# A nanobody against a RatA family toxin

A cysteine sits in one of the target's beta strands, with a threonine before it and an aspartate and a lysine just after. The target is a bacterial RatA family toxin from a type II toxin-antitoxin system, and the binder is a 124-residue nanobody.

Target sequence: MPVKKITKIFNYSKKDLIELVLKIDDYKIFLPWCINSKILTCDKNKEDLKITADLEIGFKSFREVYTSKVFYDNKNSKIEVTSVSGNIKKLLNIWEFESIDKKSCNVNFFIDIELKNPIINIIFSKFFNYGFEKILNSFEQRARETIKY

Starting nanobody: QVQLQESGGGLVQAGGSLRLSCAASGRTFSDNAMGWFRQAPGKEREFVAAVMADIRLAYYADSVKGRFTISRDNAKNTVFLQMNSLKPEDTAVYYCAGNAKDRISRLPGYYAYWGKGTQVTVSS

Modelled complex:
Amino acid sequence: MPVKKITKIFNYSKKDLIELVLKIDDYKIFLPWCINSKILTCDKNKEDLKITADLEIGFKSFREVYTSKVFYDNKNSKIEVTSVSGNIKKLLNIWEFESIDKKSCNVNFFIDIELKNPIINIIFSKFFNYGFEKILNSFEQRARETIKY
Amino acid sequence: QVQLQESGGGLVQAGGSLRLSCAASGRTFSDNAMGWFRQAPGKEREFVAAVMADIRLAYYADSVKGRFTISRDNAKNTVFLQMNSLKPEDTAVYYCAGNAKDRISRLPGYYAYWGKGTQVTVSS
Repeated sequence: MPVKKITKIFNYSKKDLIELVLKIDDYKIFLPWCINSKILTCDKNKEDLKITADLEIGFKSFREVYTSKVFYDNKNSKIEVTSVSGNIKKLLNIWEFESIDKKSCNVNFFIDIELKNPIINIIFSKFFNYGFEKILNSFEQRARETIKY
Repeated sequence: QVQLQESGGGLVQAGGSLRLSCAASGRTFSDNAMGWFRQAPGKEREFVAAVMADIRLAYYADSVKGRFTISRDNAKNTVFLQMNSLKPEDTAVYYCAGNAKDRISRLPGYYAYWGKGTQVTVSS
């Protein structure tokens, strides 16, 4: 099954966008399917971060509370997200940030997600492109509200 | 010998403000996470806020978000908690906590160093 890749230019610095994505406690405020979000641990080793967070998501009849493992790779300007949930068969989400200039950044978004229920996977696949584009647009709107130049 | 000393507690009316300070001695915490917990009578110690060495990485309990602000002054080896719009349910002993690493957790068992606490009482 093909994975989803989206490339989008944001008119914000690499540093500010990375900070925005790592503020997982705030996801419940602005992400459309996020019912709750809570950082449990954040561990810094030199310039890298390892975060664990609980997320509650809702999509149609699907409801899931899961723990997300987030690794921020400072050297490569990359955020890697995995999940350890019973109802999610596979989750890999990768964010890559490439500065264009001081106030703009190219963001590469990769997502590979599979749910255990095959019927829900079929329904989910029909909304796949719309759903993740909506997520990225929500991050851009959040950036407009919280990042001031 | 490592010591954390809280100050700034007291009695305040609902809607008021207090600022807590926690001065650390015996080691430098500039590369370590520091935070605040609180304990009301008959309750377990609960997470309030924590900040990593990078002061932009600050985390809050939902019950205080938007009202409380954690900050630090590394030159003074001190962490602060600005508490605005105080409510009677904020009444507790507030404890300063220090991590041996640049690591935060909402669980108190992850912090190696603790102050003796300062009482905050919010009257209605």

All structures and changes in binding described here are predictions, not measurements. Numbering runs sequentially along each chain, without an antibody scheme. Every swap is in the nanobody, mostly in its binding loops (CDR1 to CDR3), and each variant is compared with the parent, the best design so far. The first parent is the starting nanobody, which has no reliable modelled position on the target.

## Leucine 57 to isoleucine, aspartate 102 to leucine, arginine 103 to proline

Q: Is this variant predicted to be a stronger binder?

A: No, a weaker one. The CDR2 swap moves a side-chain branch, while the CDR3 pair removes opposite charges and stiffens the backbone. Neither design docks convincingly, so no contact explains the loss, and no single swap can be blamed.

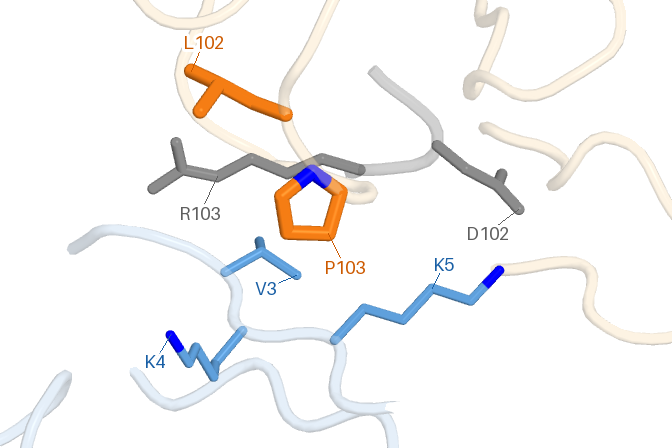
Pro103 and Leu102 with target Val3, Lys4 and Lys5, the old binder overlaid on the new pose, with old side chains gray, new ones orange and target residues blue. Here and below, any dashes link polar atoms that lie close in one sampled model; the description keeps to bonds found in a majority of the models.

## Aspartate 102 to phenylalanine

Q: Should I prioritize this swap when choosing which binders to make?

A: No, deprioritize it; predicted binding falls. An aromatic ring replaces a small acid in CDR3. The placement remains uncertain, leaving the cause open.

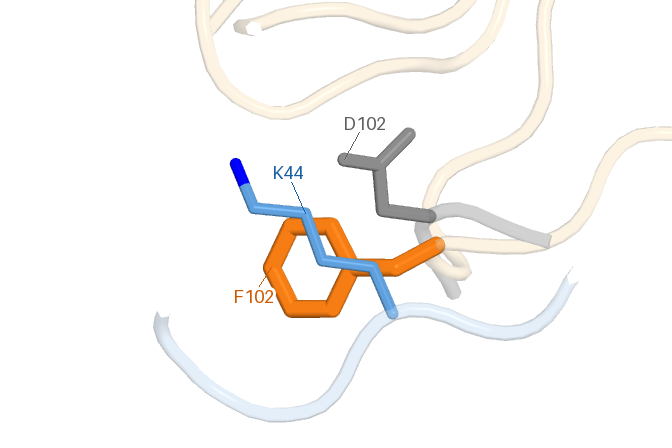
Aspartate 102 to phenylalanine, with target Lys44.

## Tyrosine 59 to arginine, aspartate 102 to tyrosine, arginine 106 to proline

Q: Judge this variant: does predicted binding drop?

A: Yes, it drops. CDR2 gains a positive charge, and CDR3 trades two charged residues for rings. There are no trustworthy contacts to separate their effects.

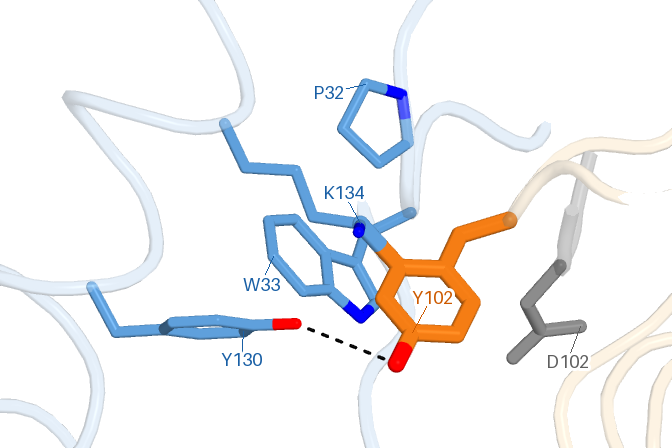
Aspartate 102 to tyrosine, with the old binder overlaid on the new pose and target Pro32, Trp33, Tyr130 and Lys134.

## Methionine 52 to phenylalanine, aspartate 54 to serine, lysine 101 to glycine

Q: Is this variant a predicted gain, loss or neutral for binding?

A: A loss. CDR2 exchanges a flexible chain for a rigid ring and sheds an acid, while CDR3 loses a positive charge. The binder still finds no definite position that could show why.

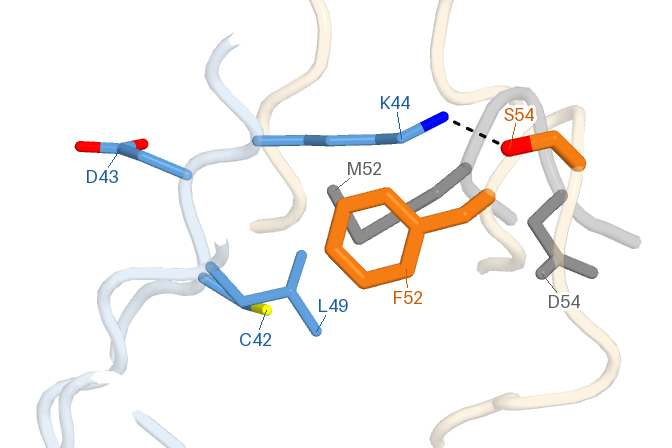
Methionine 52 to phenylalanine and aspartate 54 to serine, with target Cys42, Asp43, Lys44 and Leu49.

## Leucine 57 to valine

Q: Could this swap give the binder a tighter hold?

A: No, the predicted hold is looser. Valine keeps this CDR2 position hydrophobic but has a shorter reach. Whether reach is the problem cannot be read from such uncertain models.

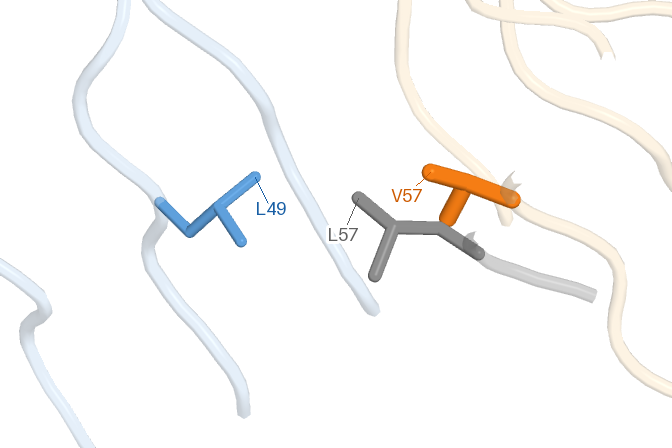
Leucine 57 to valine, with target Leu49.

## Tyrosine 59 to asparagine

Q: Is the Asn59 variant expected to bind more strongly?

A: No, it is predicted to be weaker. A smaller polar amide replaces the ring in CDR2, but the docking remains too doubtful to explain the result.

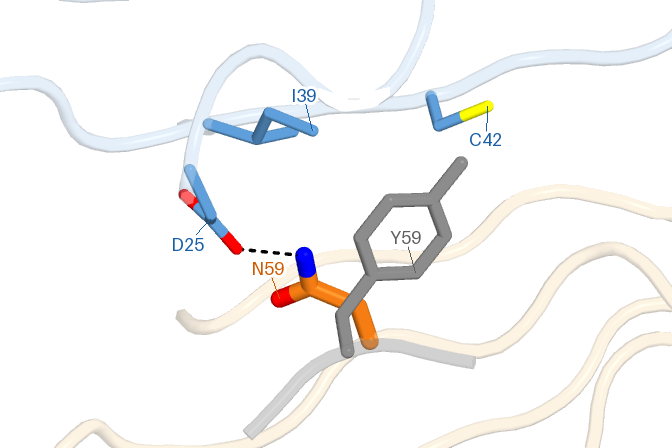
Tyrosine 59 to asparagine, with target Asp25, Ile39 and Cys42.

## Arginine 103 to tryptophan

Q: Does this swap deserve priority?

A: No; computed binding falls. CDR3 gives up a flexible, positive side chain for a broad aromatic one. Neither has dependable contacts to compare.

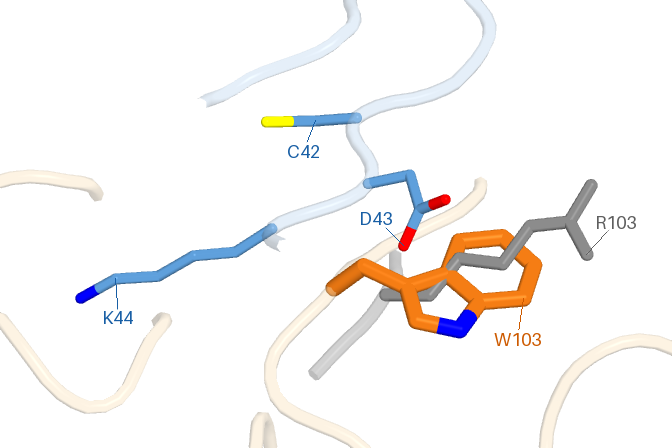
Arginine 103 to tryptophan, with target Cys42, Asp43 and Lys44.

## Aspartate 54 to leucine, tyrosine 59 to methionine, isoleucine 104 to tryptophan

Q: Does binding drop with these three swaps?

A: Yes, it drops in the prediction. CDR2 becomes less polar and CDR3 bulkier. The added hydrophobic surface does not settle the binder, and the cause of the loss stays unknown.

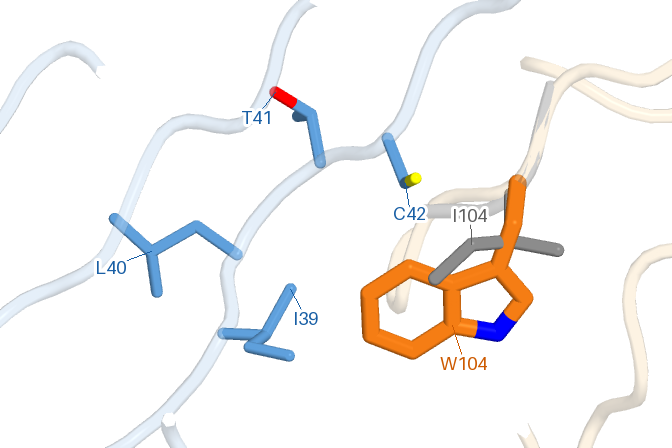
Isoleucine 104 to tryptophan, with target Ile39, Leu40, Thr41 and Cys42.

## Arginine 56 to aspartate

Q: Label this variant as gain, loss or neutral.

A: A predicted loss. The swap reverses a charge in CDR2, but without a credible complex it cannot be tied to any charge on the target.

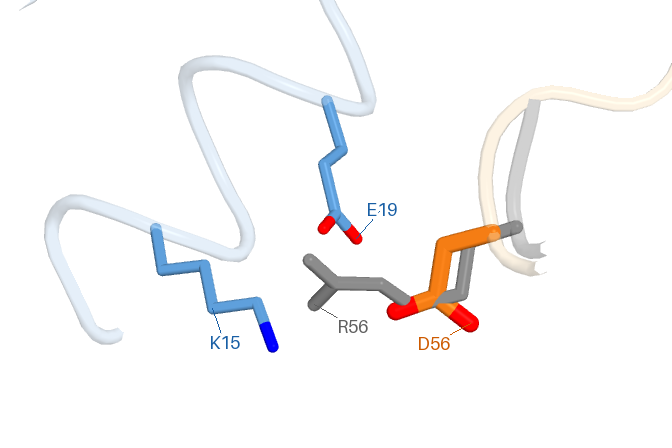
Arginine 56 to aspartate, with target Lys15 and Glu19.

## Methionine 52 to glutamate, aspartate 54 to tyrosine, serine 105 to asparagine

Q: Could these swaps tighten the binder's hold?

A: No, the modelled hold loosens. CDR2 has its acid relocated and gains a ring, while a polar CDR3 residue grows. The interface is again too poorly defined to supply a reason.

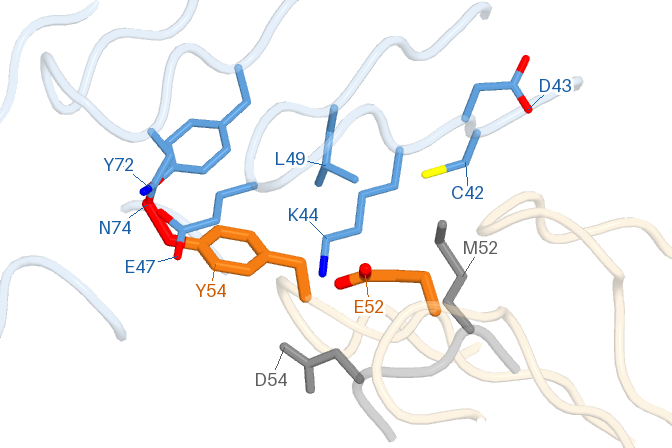
Methionine 52 to glutamate and aspartate 54 to tyrosine, with target residues including Cys42, Lys44, Glu47 and Leu49.

## Tyrosine 59 to alanine

Q: Is the Ala59 variant a stronger binder?

A: Yes, it is predicted to be stronger, and it becomes the parent. The nanobody now takes a well-defined position, with Ala59 of CDR2 resting against the target's Ile39.

A methyl group may let the loop approach where the tyrosine ring was in the way. Asparagine alone did not help, nor did arginine or methionine alongside other swaps, which suggests that the position favors something very small and nonpolar.

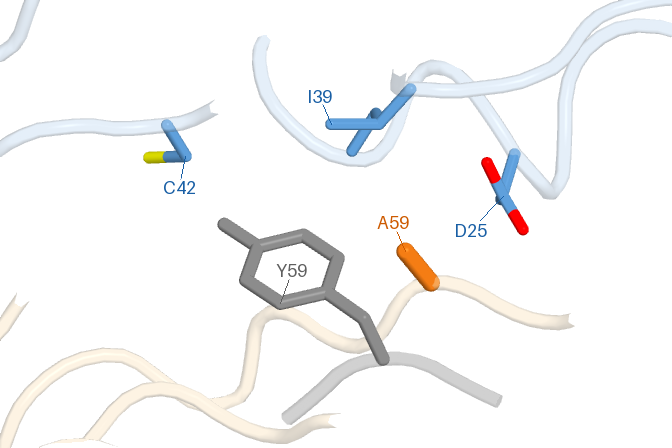
Tyrosine 59 to alanine, with target Asp25, Ile39 and Cys42.

## Leucine 57 to isoleucine

Q: Should I prioritize this swap on the Ala59 parent?

A: Yes; predicted binding rises, and Ile57 is carried forward. In CDR2, Leu57 lies against the target's Leu22 and Lys23, whereas Ile57 keeps Leu22 and exchanges Lys23 for Cys42. Elsewhere, the binder's Ile55 meets target Glu19, and its Lys65 hydrogen-bonds to the backbone of target Asp25. The binder's Arg106 also forms a salt bridge with that aspartate.

Isoleucine's shape probably suits the nonpolar patch between the target's helix and strand. Its earlier failure came with two other swaps and with Tyr59 in place. Valine, too, was tested only with Tyr59, so branching and length cannot be cleanly separated.

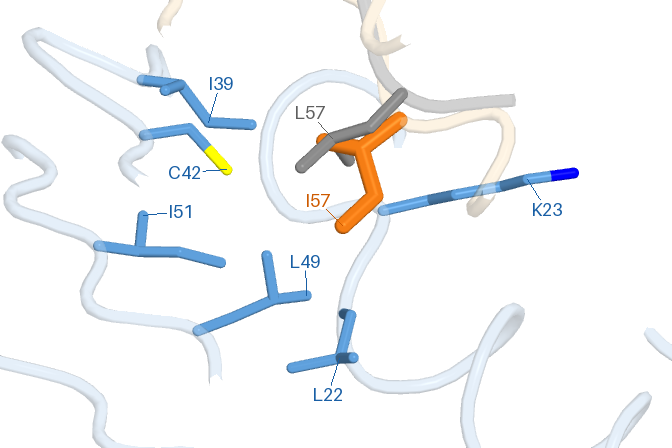
Leucine 57 to isoleucine, with target residues including Leu22, Lys23, Ile39 and Cys42.

## Aspartate 102 to glycine

Q: Judge the Gly102 variant: does binding drop?

A: Yes, predicted binding drops, and the parent stays. Asp102 in CDR3 nestles against the target's Lys44, and their backbones share a hydrogen bond. Gly102 loses that bond and only grazes target Cys42, Asp43 and Lys44. An unfavorable approach between the binder's Asp54 and target Glu47 also disappears, evidently without compensating.

Glycine can make backbone hydrogen bonds, so its flexibility and missing side chain are the likely trouble. Leucine, phenylalanine and tyrosine here also appeared in weaker variants, hinting that an acid suits the neighboring lysine, though those models were uncertain.

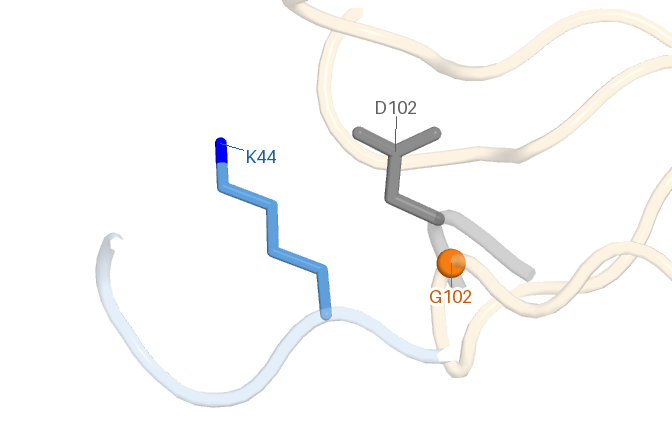
Aspartate 102 to glycine, with target Lys44.

## Aspartate 102 to glutamate, leucine 107 to phenylalanine, tyrosine 110 to aspartate

Q: Is this CDR3 variant a gain, a loss or neutral?

A: A predicted gain, and all three swaps join the parent. Glu102 preserves the backbone hydrogen bond and close fit with target Lys44. Positions 107 and 110 make no consistent contact with the target before or after.

A longer acid could reach the lysine's charge more easily, but these contacts do not explain the gain, and no swap can take sole credit.

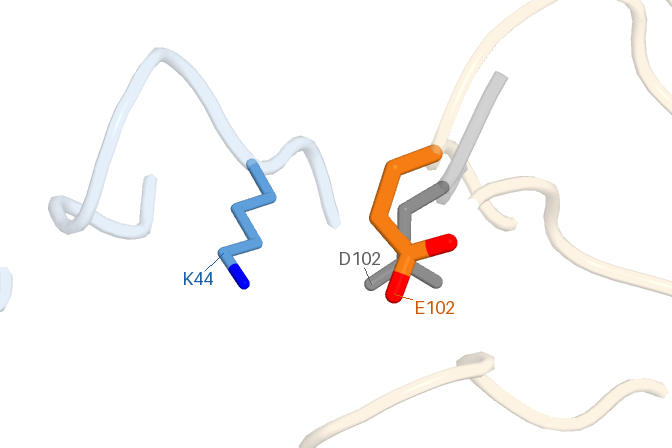
Aspartate 102 to glutamate, with target Lys44.

## Alanine 33 to glycine, alanine 58 to threonine, proline 108 to serine

Q: Could this combination give a tighter hold?

A: Yes, the computed hold is tighter, making this the parent. Position 33 in CDR1 and position 108 in CDR3 have no lasting target contact in either design. Thr58 in CDR2 only brushes target Asp25 and Ile39, as alanine did.

The differences lie elsewhere. The binder's framework Asp62 moves its salt bridge from target Lys38 to Lys28 and adds a hydrogen bond to Asn36. The binder's Arg103 settles against target Thr41, while Ala59 leaves target Ile39. Together the swaps may let the nanobody reseat itself, but their individual roles are unknown.

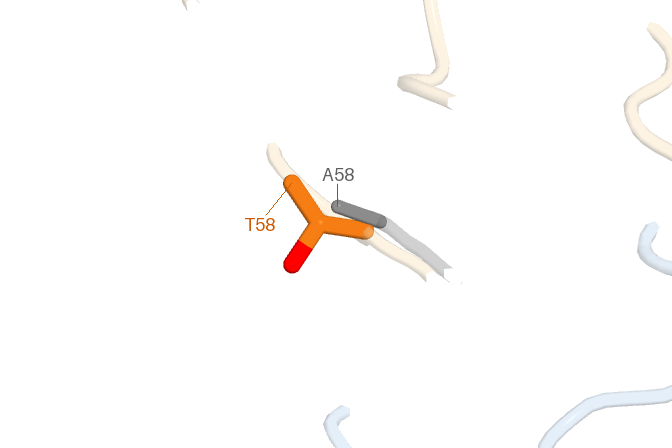
Alanine 58 to threonine, with no target residue near enough to draw.

## Asparagine 99 to serine

Q: Is the Ser99 variant a stronger binder?

A: No, it is predicted to bind about as well, and the parent is kept. Neither residue at this CDR3 position engages the target consistently, so a smaller polar side chain probably changes little.

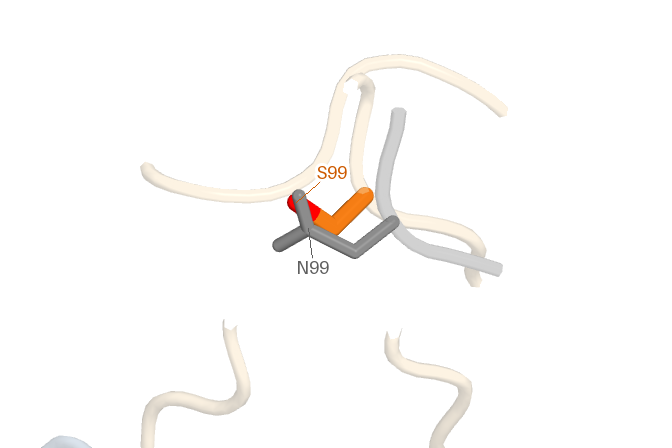
Asparagine 99 to serine, with no target residue close enough to show.

## Aspartate 31 to threonine

Q: Should I prioritize the Thr31 variant?

A: There is no particular reason to; predicted binding is about unchanged, and the parent stays. This CDR1 position has no stable target contact either way. The salt bridge from the binder's Asp62 to target Lys28 is lost, suggesting that it is not essential.

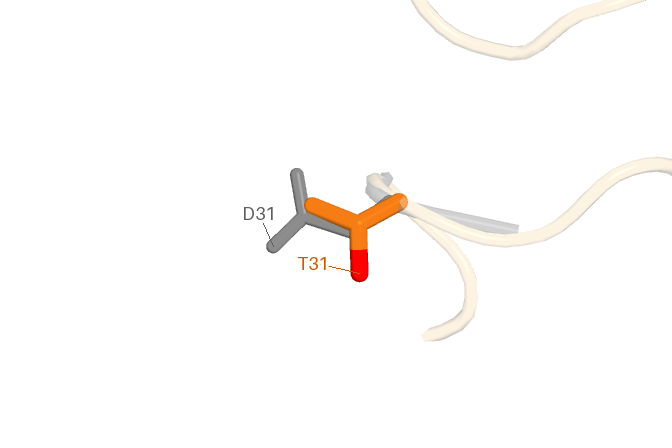
Aspartate 31 to threonine, with no target residue within drawing range.

## What the target wants from a binder

The best design carries Gly33, Ile57, Thr58, Ala59, Glu102, Phe107, Ser108 and Asp110. It is predicted to bind far better than the start, with a confidently modelled interface.

Final nanobody: QVQLQESGGGLVQAGGSLRLSCAASGRTFSDNGMGWFRQAPGKEREFVAAVMADIRITAYADSVKGRFTISRDNAKNTVFLQMNSLKPEDTAVYYCAGNAKERISRFSGDYAYWGKGTQVTVSS

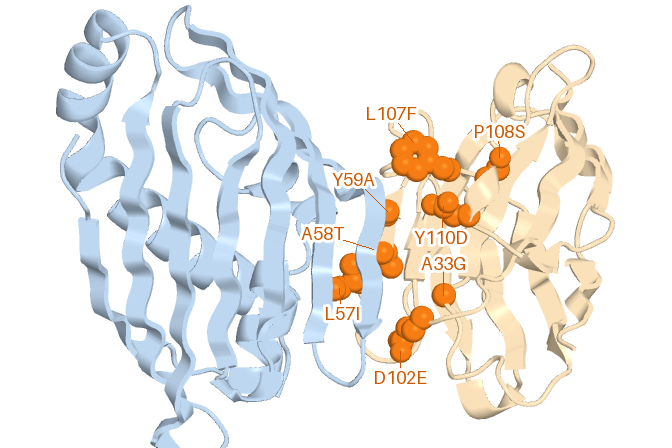
The whole final complex, with the target pale blue, the binder pale orange and side chains that differ from the start as orange spheres.

The predictions favor a CDR3 that pairs its backbone with the target's strand. Binder Arg106, Ile104 and Glu102 make backbone hydrogen bonds with target Leu40, Cys42 and Lys44, respectively. Their charges and that of Arg103 complement the surface: an acid at 102 forms a salt bridge with target Lys44, and arginines at 103 and 106 bridge to target Asp43 and Asp25. The binder's Phe107 lies against target Thr41 in this final model.

Around the target's Cys42, the models favor medium-sized hydrophobic side chains. The binder's Met52, Ile57 and Ile104 all touch it, with Ile57 also reaching target Leu22 and Ile55 covering target Leu49. Position 59 does best as alanine, perhaps because it leaves room.

Polar contacts complete the interface. The binder's framework Tyr60 backbone and Lys65 engage target Asp25, Asp62 meets target Lys28 and Asn36, and Asp54 in CDR2 bridges to target Lys44. Like charges remain close between binder Asp54 and target Glu47, and between binder Lys65 and target Lys28.

The predictions argue against glycine at 102 and, less firmly because the placements were uncertain, against larger residues at 59, aromatics at 102 or 103, valine at 57 and aspartate at 56.